Q: The target is a DNA-binding protein, with this sequence: MTKQTLVNIVSKKVHLTKKAVKETVDAFFEESIAALGKGEKVVISGFGTFYIGKVEDKQVVPFGNESKRQVVKGHKVINFHVGKPLKKKVA

The starting minibinder is: SEEEELKMAFAAAFINAADIIVKAYEKEPSPKLSLMVMIFALVAQSPKFEKVYKDAIKDLKKKDPKRAKSIERKRKRLIKLGEKLEKEEAANQ

A model of the two together, with the target as the first chain:
């Protein structure tokens, strides 16, 4: 199984047990969502940052008719900002 | 719900971020980037991620099928590179 073999390799490289690696991987996803839900950032050192962004409300005037002015509601998104060390390698 | 939308948005954002690591590795391989690829591939294949990822792709296919295809391709590339690195590590043992 690819996941189990990768876990073995990673556990040796980071000097953790296989159990600790699996627990960290499983927790990463849920803890990242929890932090973002609180409006916090998820920083991965040397790589980048996940954070909540917002698409603003936008007013539209169909066919130039001001009496038909309406608002297209904005929404939240998740953005990723690439950290400078990684950005240099992909540039 | 708002929580489900956040989970789906994060799954998509995670795959896009992982593709940056894949491209960086392909441009200039290194042990640090190799480890990052393997870790991100592990996350992308975890049961909790896969459940949310499948929902995210299903939702995106309705709203933006081109973006859904792009994200599916990126996840496949990540996993394939992780398998390649695993085989290379085993061959060097």
């Amino acid at each position: 199984m690819t996941k189990q073999t990768l876990v073995n390799i990673v556990s040796k490289k980071v000097h953790l047990t296989k159990k600790a690696v699996k627990e960290t991987v499983d927790a990463f996803f849920e803890e990242s969502i929890a932090a973002l839900g609180k409006g916090e950032k998820v920083v991965i050192s040397g790589f980048g940052t996940f954070y909540i962004g917002k698409v603003e409300d936008k007013q539209v005037v169909p066919f130039g008719n001001e009496s038909k002015r309406q608002v297209v509601k904005g929404h939240k998104v998740i953005n990723f900002h690439v950290g400078k060390p990684l950005k240099k390698k992909v540039a | 719900s708002e929580e489900e939308e956040l989970k789906m948005a994060f799954a998509a954002a995670f795959i896009n971020a992982a593709d940056i690591i894949v491209k960086a590795y392909e441009k200039e391989p290194s042990p640090k980037l190799s480890l990052m690829v393997m870790i991100f591939a592990l996350v992308a294949q975890s049961p909790k991620f896969e459940k949310v990822y499948k929902d995210a792709i299903k939702d995106l296919k309705k709203k933006d099928p081109k973006r859904a295809k792009s994200i599916e391709r990126k996840r496949k590339r990540l996993i394939k590179l992780g398998e390649k690195l695993e085989k290379e590590e085993a061959a060097n043992q």

A: All structures and binding outcomes here are computed predictions, not laboratory measurements.

Q: The first trial is M36I+S46V. Binder M36, in helix 2, rests against target F47, while loop residue S46 only grazes target K3, V25 and D26. Does the pair loosen the binder's hold?

A: Yes, the predicted hold is reduced. I36 still meets target F47 and V46 touches target V25, but binder L35 loses target V14. Neither change can be blamed individually. The starting sequence remains the working design.

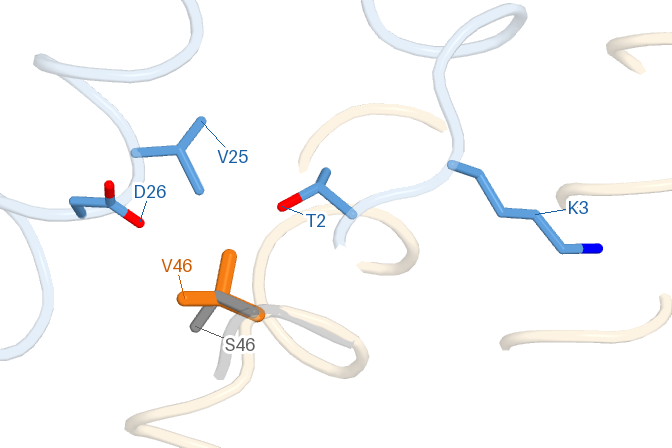
S46V, with the old side chain gray, the new one orange, and target T2, K3, V25 and D26 blue. Throughout, dashed lines are the polar contacts of just the one model drawn; the discussion ignores those that don't recur across predictions.

Q: Binder L6, in helix 1, lies against target I33 and I78. Does L6S give the target a stronger partner?

A: No, a far weaker one is predicted. The variant cannot be placed reliably, so its contacts are unknown. Small, polar serine probably cannot cover those hydrophobic side chains as leucine does.

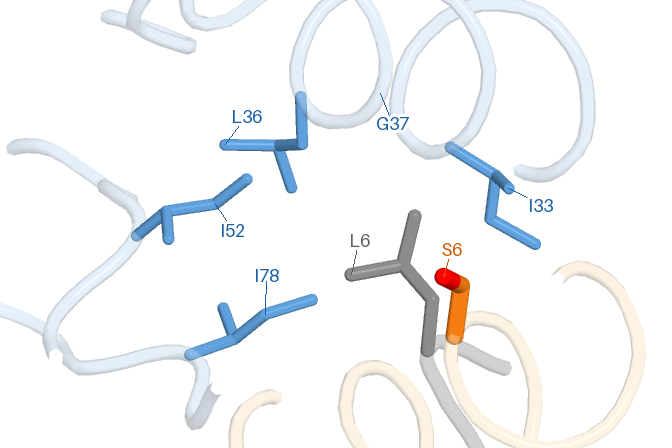
L6S beside target I33, L36, G37, I52 and I78.

Q: Binder A9, in helix 1, touches target I78. E89, in helix 4, meets target I9 and forms a salt bridge with target K13. What is the expected outcome of A9L+E89D?

A: Probably unchanged binding. L9 keeps target I78, while the shorter D89 hardly reaches K13. The bridge may matter little, or the changes may offset each other.

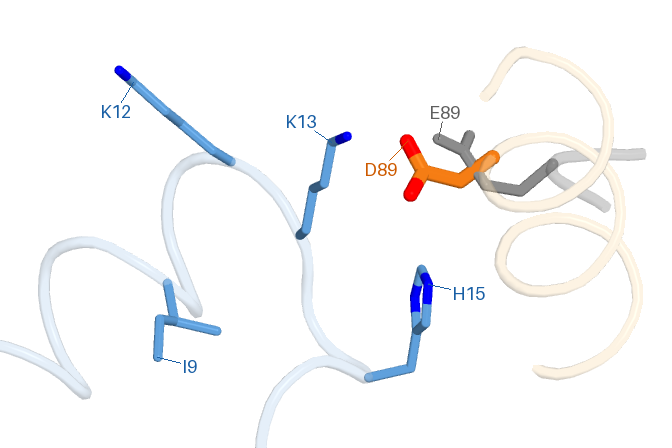
E89D near target I9, K12, K13 and H15.

Q: In binder helix 1, E5 has no steady contact and I21 touches target F47. Can E5Y+I21L out-bind the working design?

A: Yes, it is predicted to, and it becomes the working design. Y5 lies against target K76 and hydrogen-bonds to its backbone, while L21 keeps target F47. Binder I20, A24 and L33 gain target V90, L86 and K89 respectively, though I20 loses target V82. The broader contact may explain the gain, but neither change is tested alone.

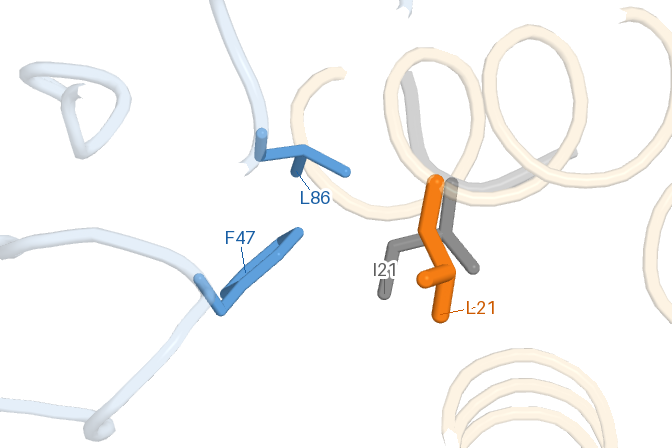
I21L beside target F47 and L86.

Q: E89K reverses the charge of the binder glutamate that touches target I9 and pairs with target K13. Is binding better, or not?

A: Not better: it is predicted to be worse. K89 makes no steady contact, and repulsion from target K13 is a likely cause.

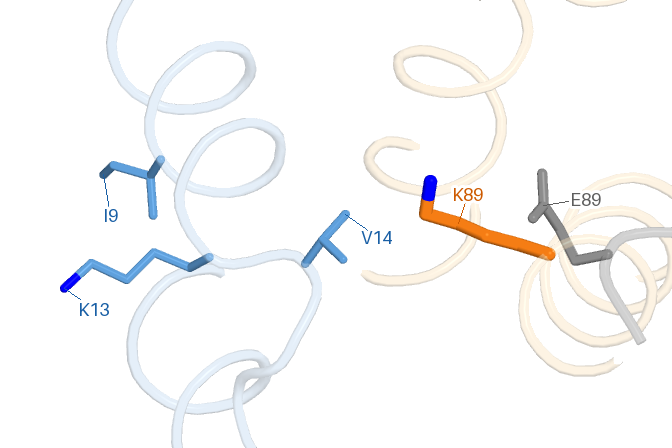
E89K near target I9, K13 and V14.

Q: Binder K48, in helix 3, touches target D26 and forms a salt bridge with target E30. Characterise the effect of K48Y.

A: Unfavourable: modelled binding suffers. Y48 rests on target F29 and E30, and binder A11 also reaches F29. That packing apparently cannot replace a positive charge beside two acidic residues.

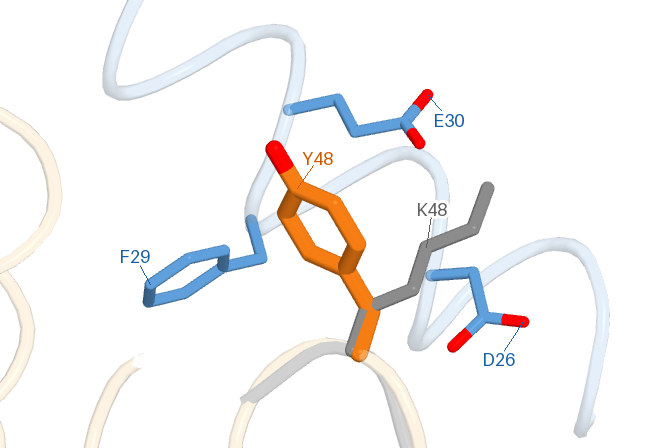
K48Y beside target D26, F29 and E30.

Q: Binder E86, in helix 4, touches target M1, T5 and I9, hydrogen-bonding to T5. Does E86A weaken the hold?

A: No, the computed hold becomes firmer, and E86A joins the working design. A86 nestles against target T5, L6 and I9, and binder Q93 gains a hydrogen bond to target K12. This largely nonpolar patch probably suits a methyl group better than a charged carboxylate, which is costly to shield from water.

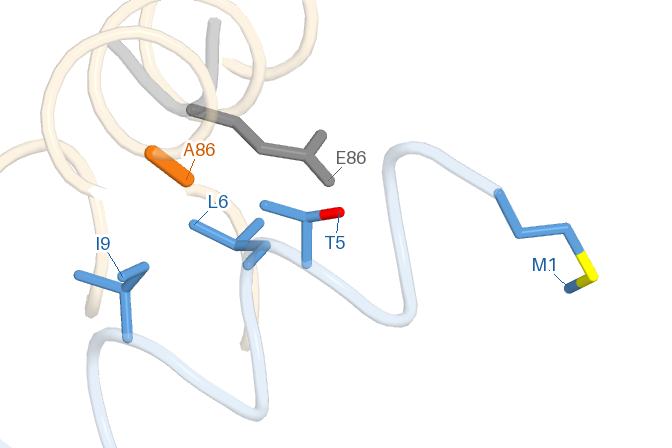
E86A with target M1, T5, L6 and I9.

Q: Binder E89 still touches target I9 and bridges to target K13. Does E89A make a stronger partner?

A: No, an equivalent one in the predictions, so E89 stays. A89 keeps only the I9 contact. The salt bridge looks dispensable, suggesting that lysine's problem here is its positive charge.

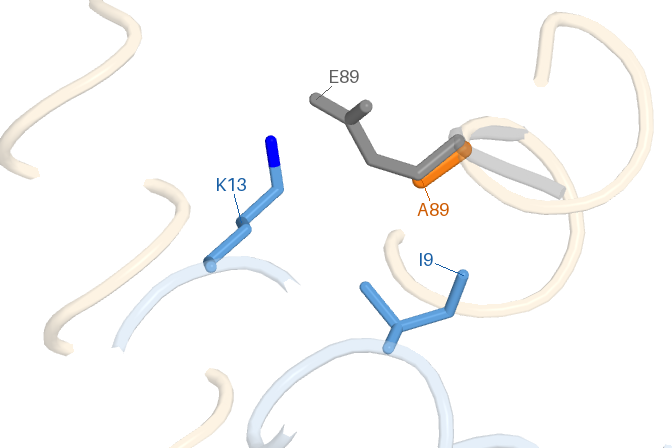
E89A beside target I9 and K13.

Q: Binder L35, in helix 2, lies against target K13 and V14. What outcome is expected from L35K?

A: Probably unchanged binding, and the change is not kept. K35 retains target K13 but loses V14, so that hydrophobic contact seems to contribute little.

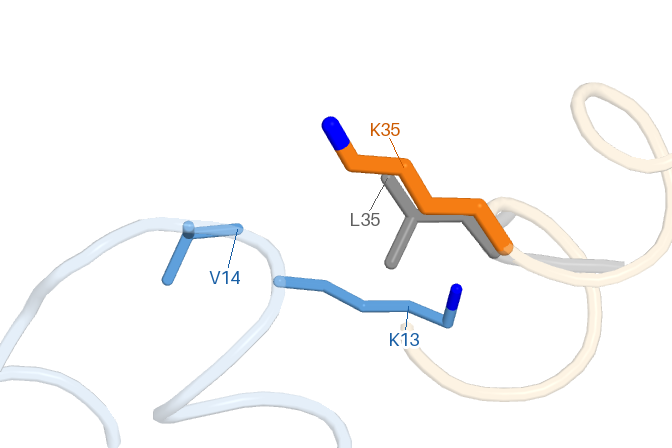
L35K beside target K13 and V14.

Q: In binder helix 1, K7 touches target I33, and I20 sits among target F80, L86 and V90. Can K7I+I20F out-bind the working design?

A: No, it falls short in the predictions. I7 keeps target I33, while F20 keeps target F80 and L86 and trades V90 for V82. The ring may fit less well than isoleucine, but its effect cannot be separated from that of K7I.

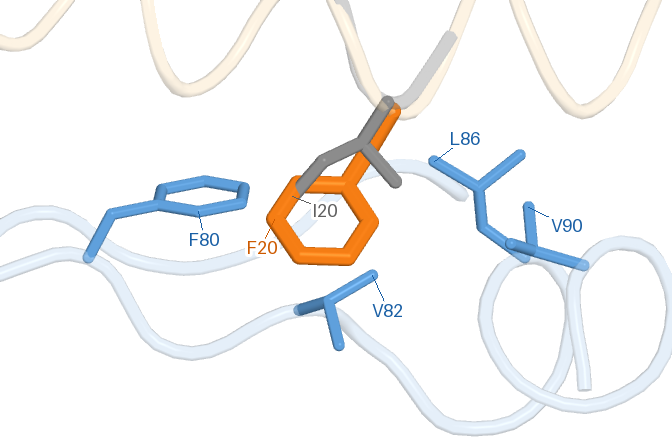
I20F among target F80, V82, L86 and V90.

Q: Binder A17, also in helix 1, faces target F47, F50 and F80. Is binding better after A17M, or not?

A: No, it is predicted to be far worse. M17 meets the same rings, and binder E2 stops packing against target K76. Those contacts alone do not explain so large a drop. The aromatic cluster may leave room for little more than alanine.

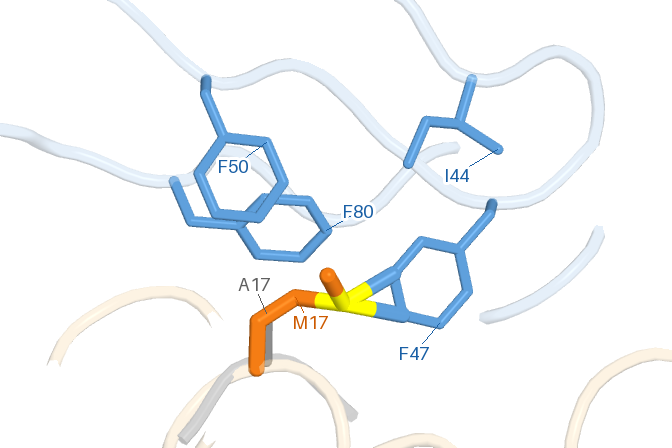
A17M among target I44, F47, F50 and F80.

Q: Binder S46 only brushes target V25 and D26 from its loop. How would you characterise S46F?

A: Neutral: computed binding is essentially unaltered, so serine stays. F46 lies against target K22 and V25, but binder E2 and F40 lose their packing with target K76 and I44 respectively. The gains and losses may cancel.

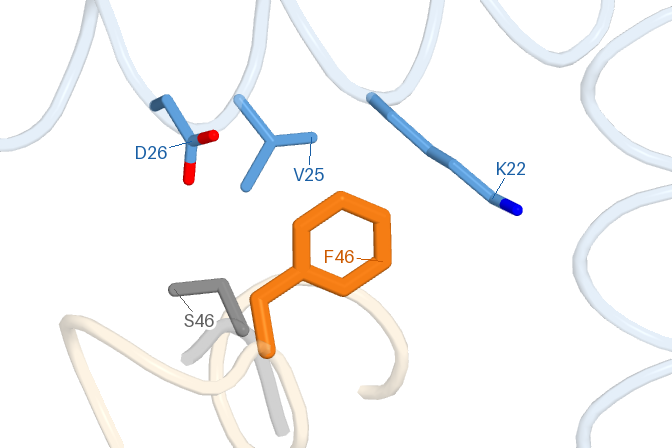
S46F near target K22, V25 and D26.

Q: Binder L42, in helix 2, contacts target L6, V7, V10 and V25. A90, in helix 4, skims target T5 and I9. Does L42Y+A90K reduce the hold?

A: No, the predicted hold is about the same, and neither change is kept. Y42 adds target K3, V21 and K22 but gives up V10, while K90 remains peripheral. Losses elsewhere, including binder V43's contact with target F28, may offset tyrosine's wider reach.

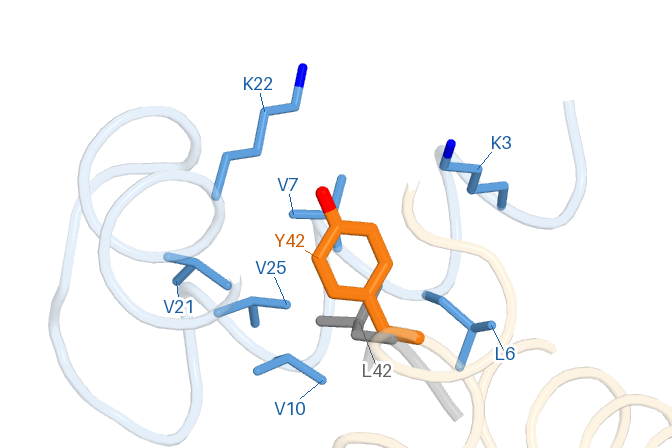
L42Y among target K3, L6, V7, V10, V21, K22 and V25.

Q: Binder V52, in helix 3, rests on target F29. Does V52A give the target a stronger partner?

A: Yes, a stronger one is predicted, and V52A enters the working design. A52 still touches F29, and binder K7, F14 and I20 gain target F29, F50 and V82 respectively, though E2 loses its packing against target K76. A smaller side chain may let helix 1 settle more closely onto the target.

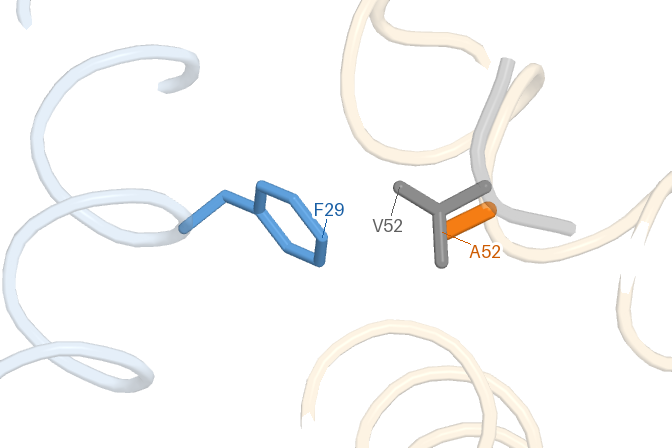
V52A beside target F29.

Q: Binder L42 now touches target L6, V7 and V10. What is expected from L42Y alone?

A: Probably unchanged binding, so leucine stays. Y42 keeps target V7 and exchanges target L6 and V10 for K3, V21, K22 and V25, apparently an even trade.

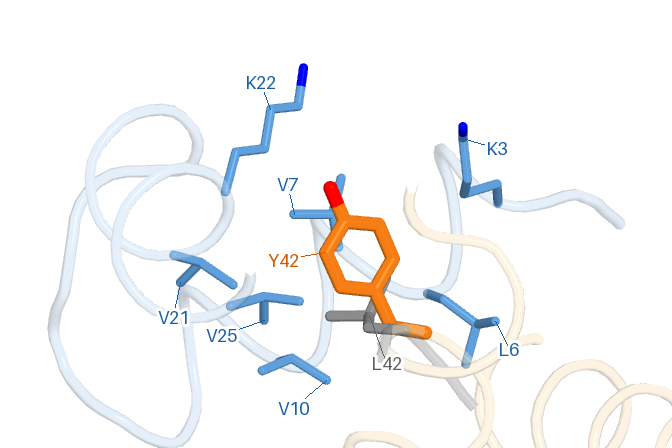
L42Y with target K3, L6, V7, V10, V21, K22 and V25.

Q: Binder F49, in helix 3, leans on target F29. Can F49W out-bind the working design?

A: No, the prediction is a tie, and phenylalanine stays. W49 keeps F29, adds target F28 and hydrogen-bonds to the backbone of target V25. Binder F10 and V43 both lose F28, so the larger ring may simply take over its neighbours' contact.

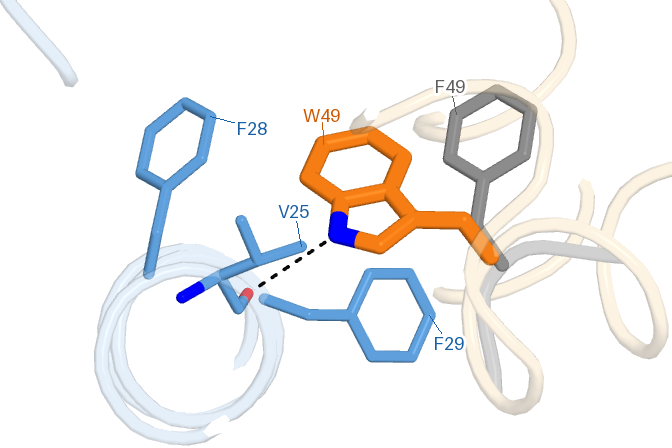
F49W beside target V25, F28 and F29.

Q: Which design ranks highest overall?

A: The one carrying E5Y+I21L+V52A+E86A. It is predicted to bind far better than the start, with a confidently modelled interface. Its sequence is: SEEEYLKMAFAAAFINAADILVKAYEKEPSPKLSLMVMIFALVAQSPKFEKAYKDAIKDLKKKDPKRAKSIERKRKRLIKLGEKLAKEEAANQ

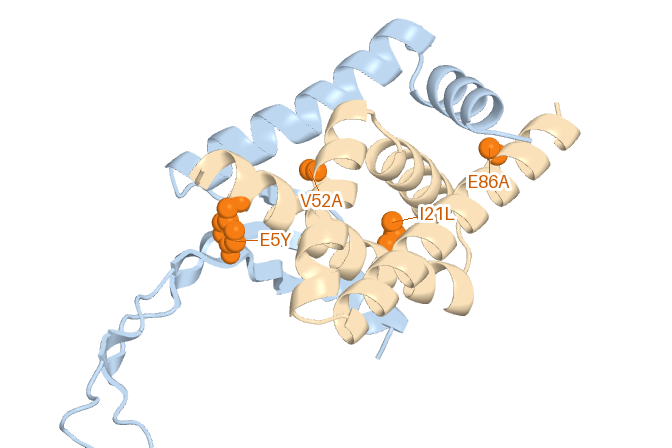
The final complex, with the target pale blue, the binder pale orange, and side chains that differ from the start as orange spheres.

Q: What does this target want from a binder?

A: The predictions favour a closely fitted hydrophobic face. Binder helix 1 supplies much of it: L6, F10, A13, F14, A17, I20 and L21 cover a surface that includes target F28, F29, I33, F47, F50, I78 and F80. In helix 2, binder M38, I39 and L42 cover target L6, V7, I9 and V10. Several of these binder positions are never varied, so their importance is inferred from contacts alone.

Size needs to match the site. The predictions favour leucine over serine at binder position 6, but small alanines at 17, 52 and 86. They also favour Y5 and L21 as a pair, and lysine at 48, opposite target E30. Binder positions 35, 42, 46 and 49 accept lysine, tyrosine, phenylalanine and tryptophan respectively, without predicted gain, so reaching more target residues is not enough.

The changes to avoid, on these predictions, are above all a small polar residue at binder position 6 and extra bulk at 17. Also disfavoured are losing the positive charge at 48, adding one at 89 beside target K13, and the pairs M36I+S46V and K7I+I20F.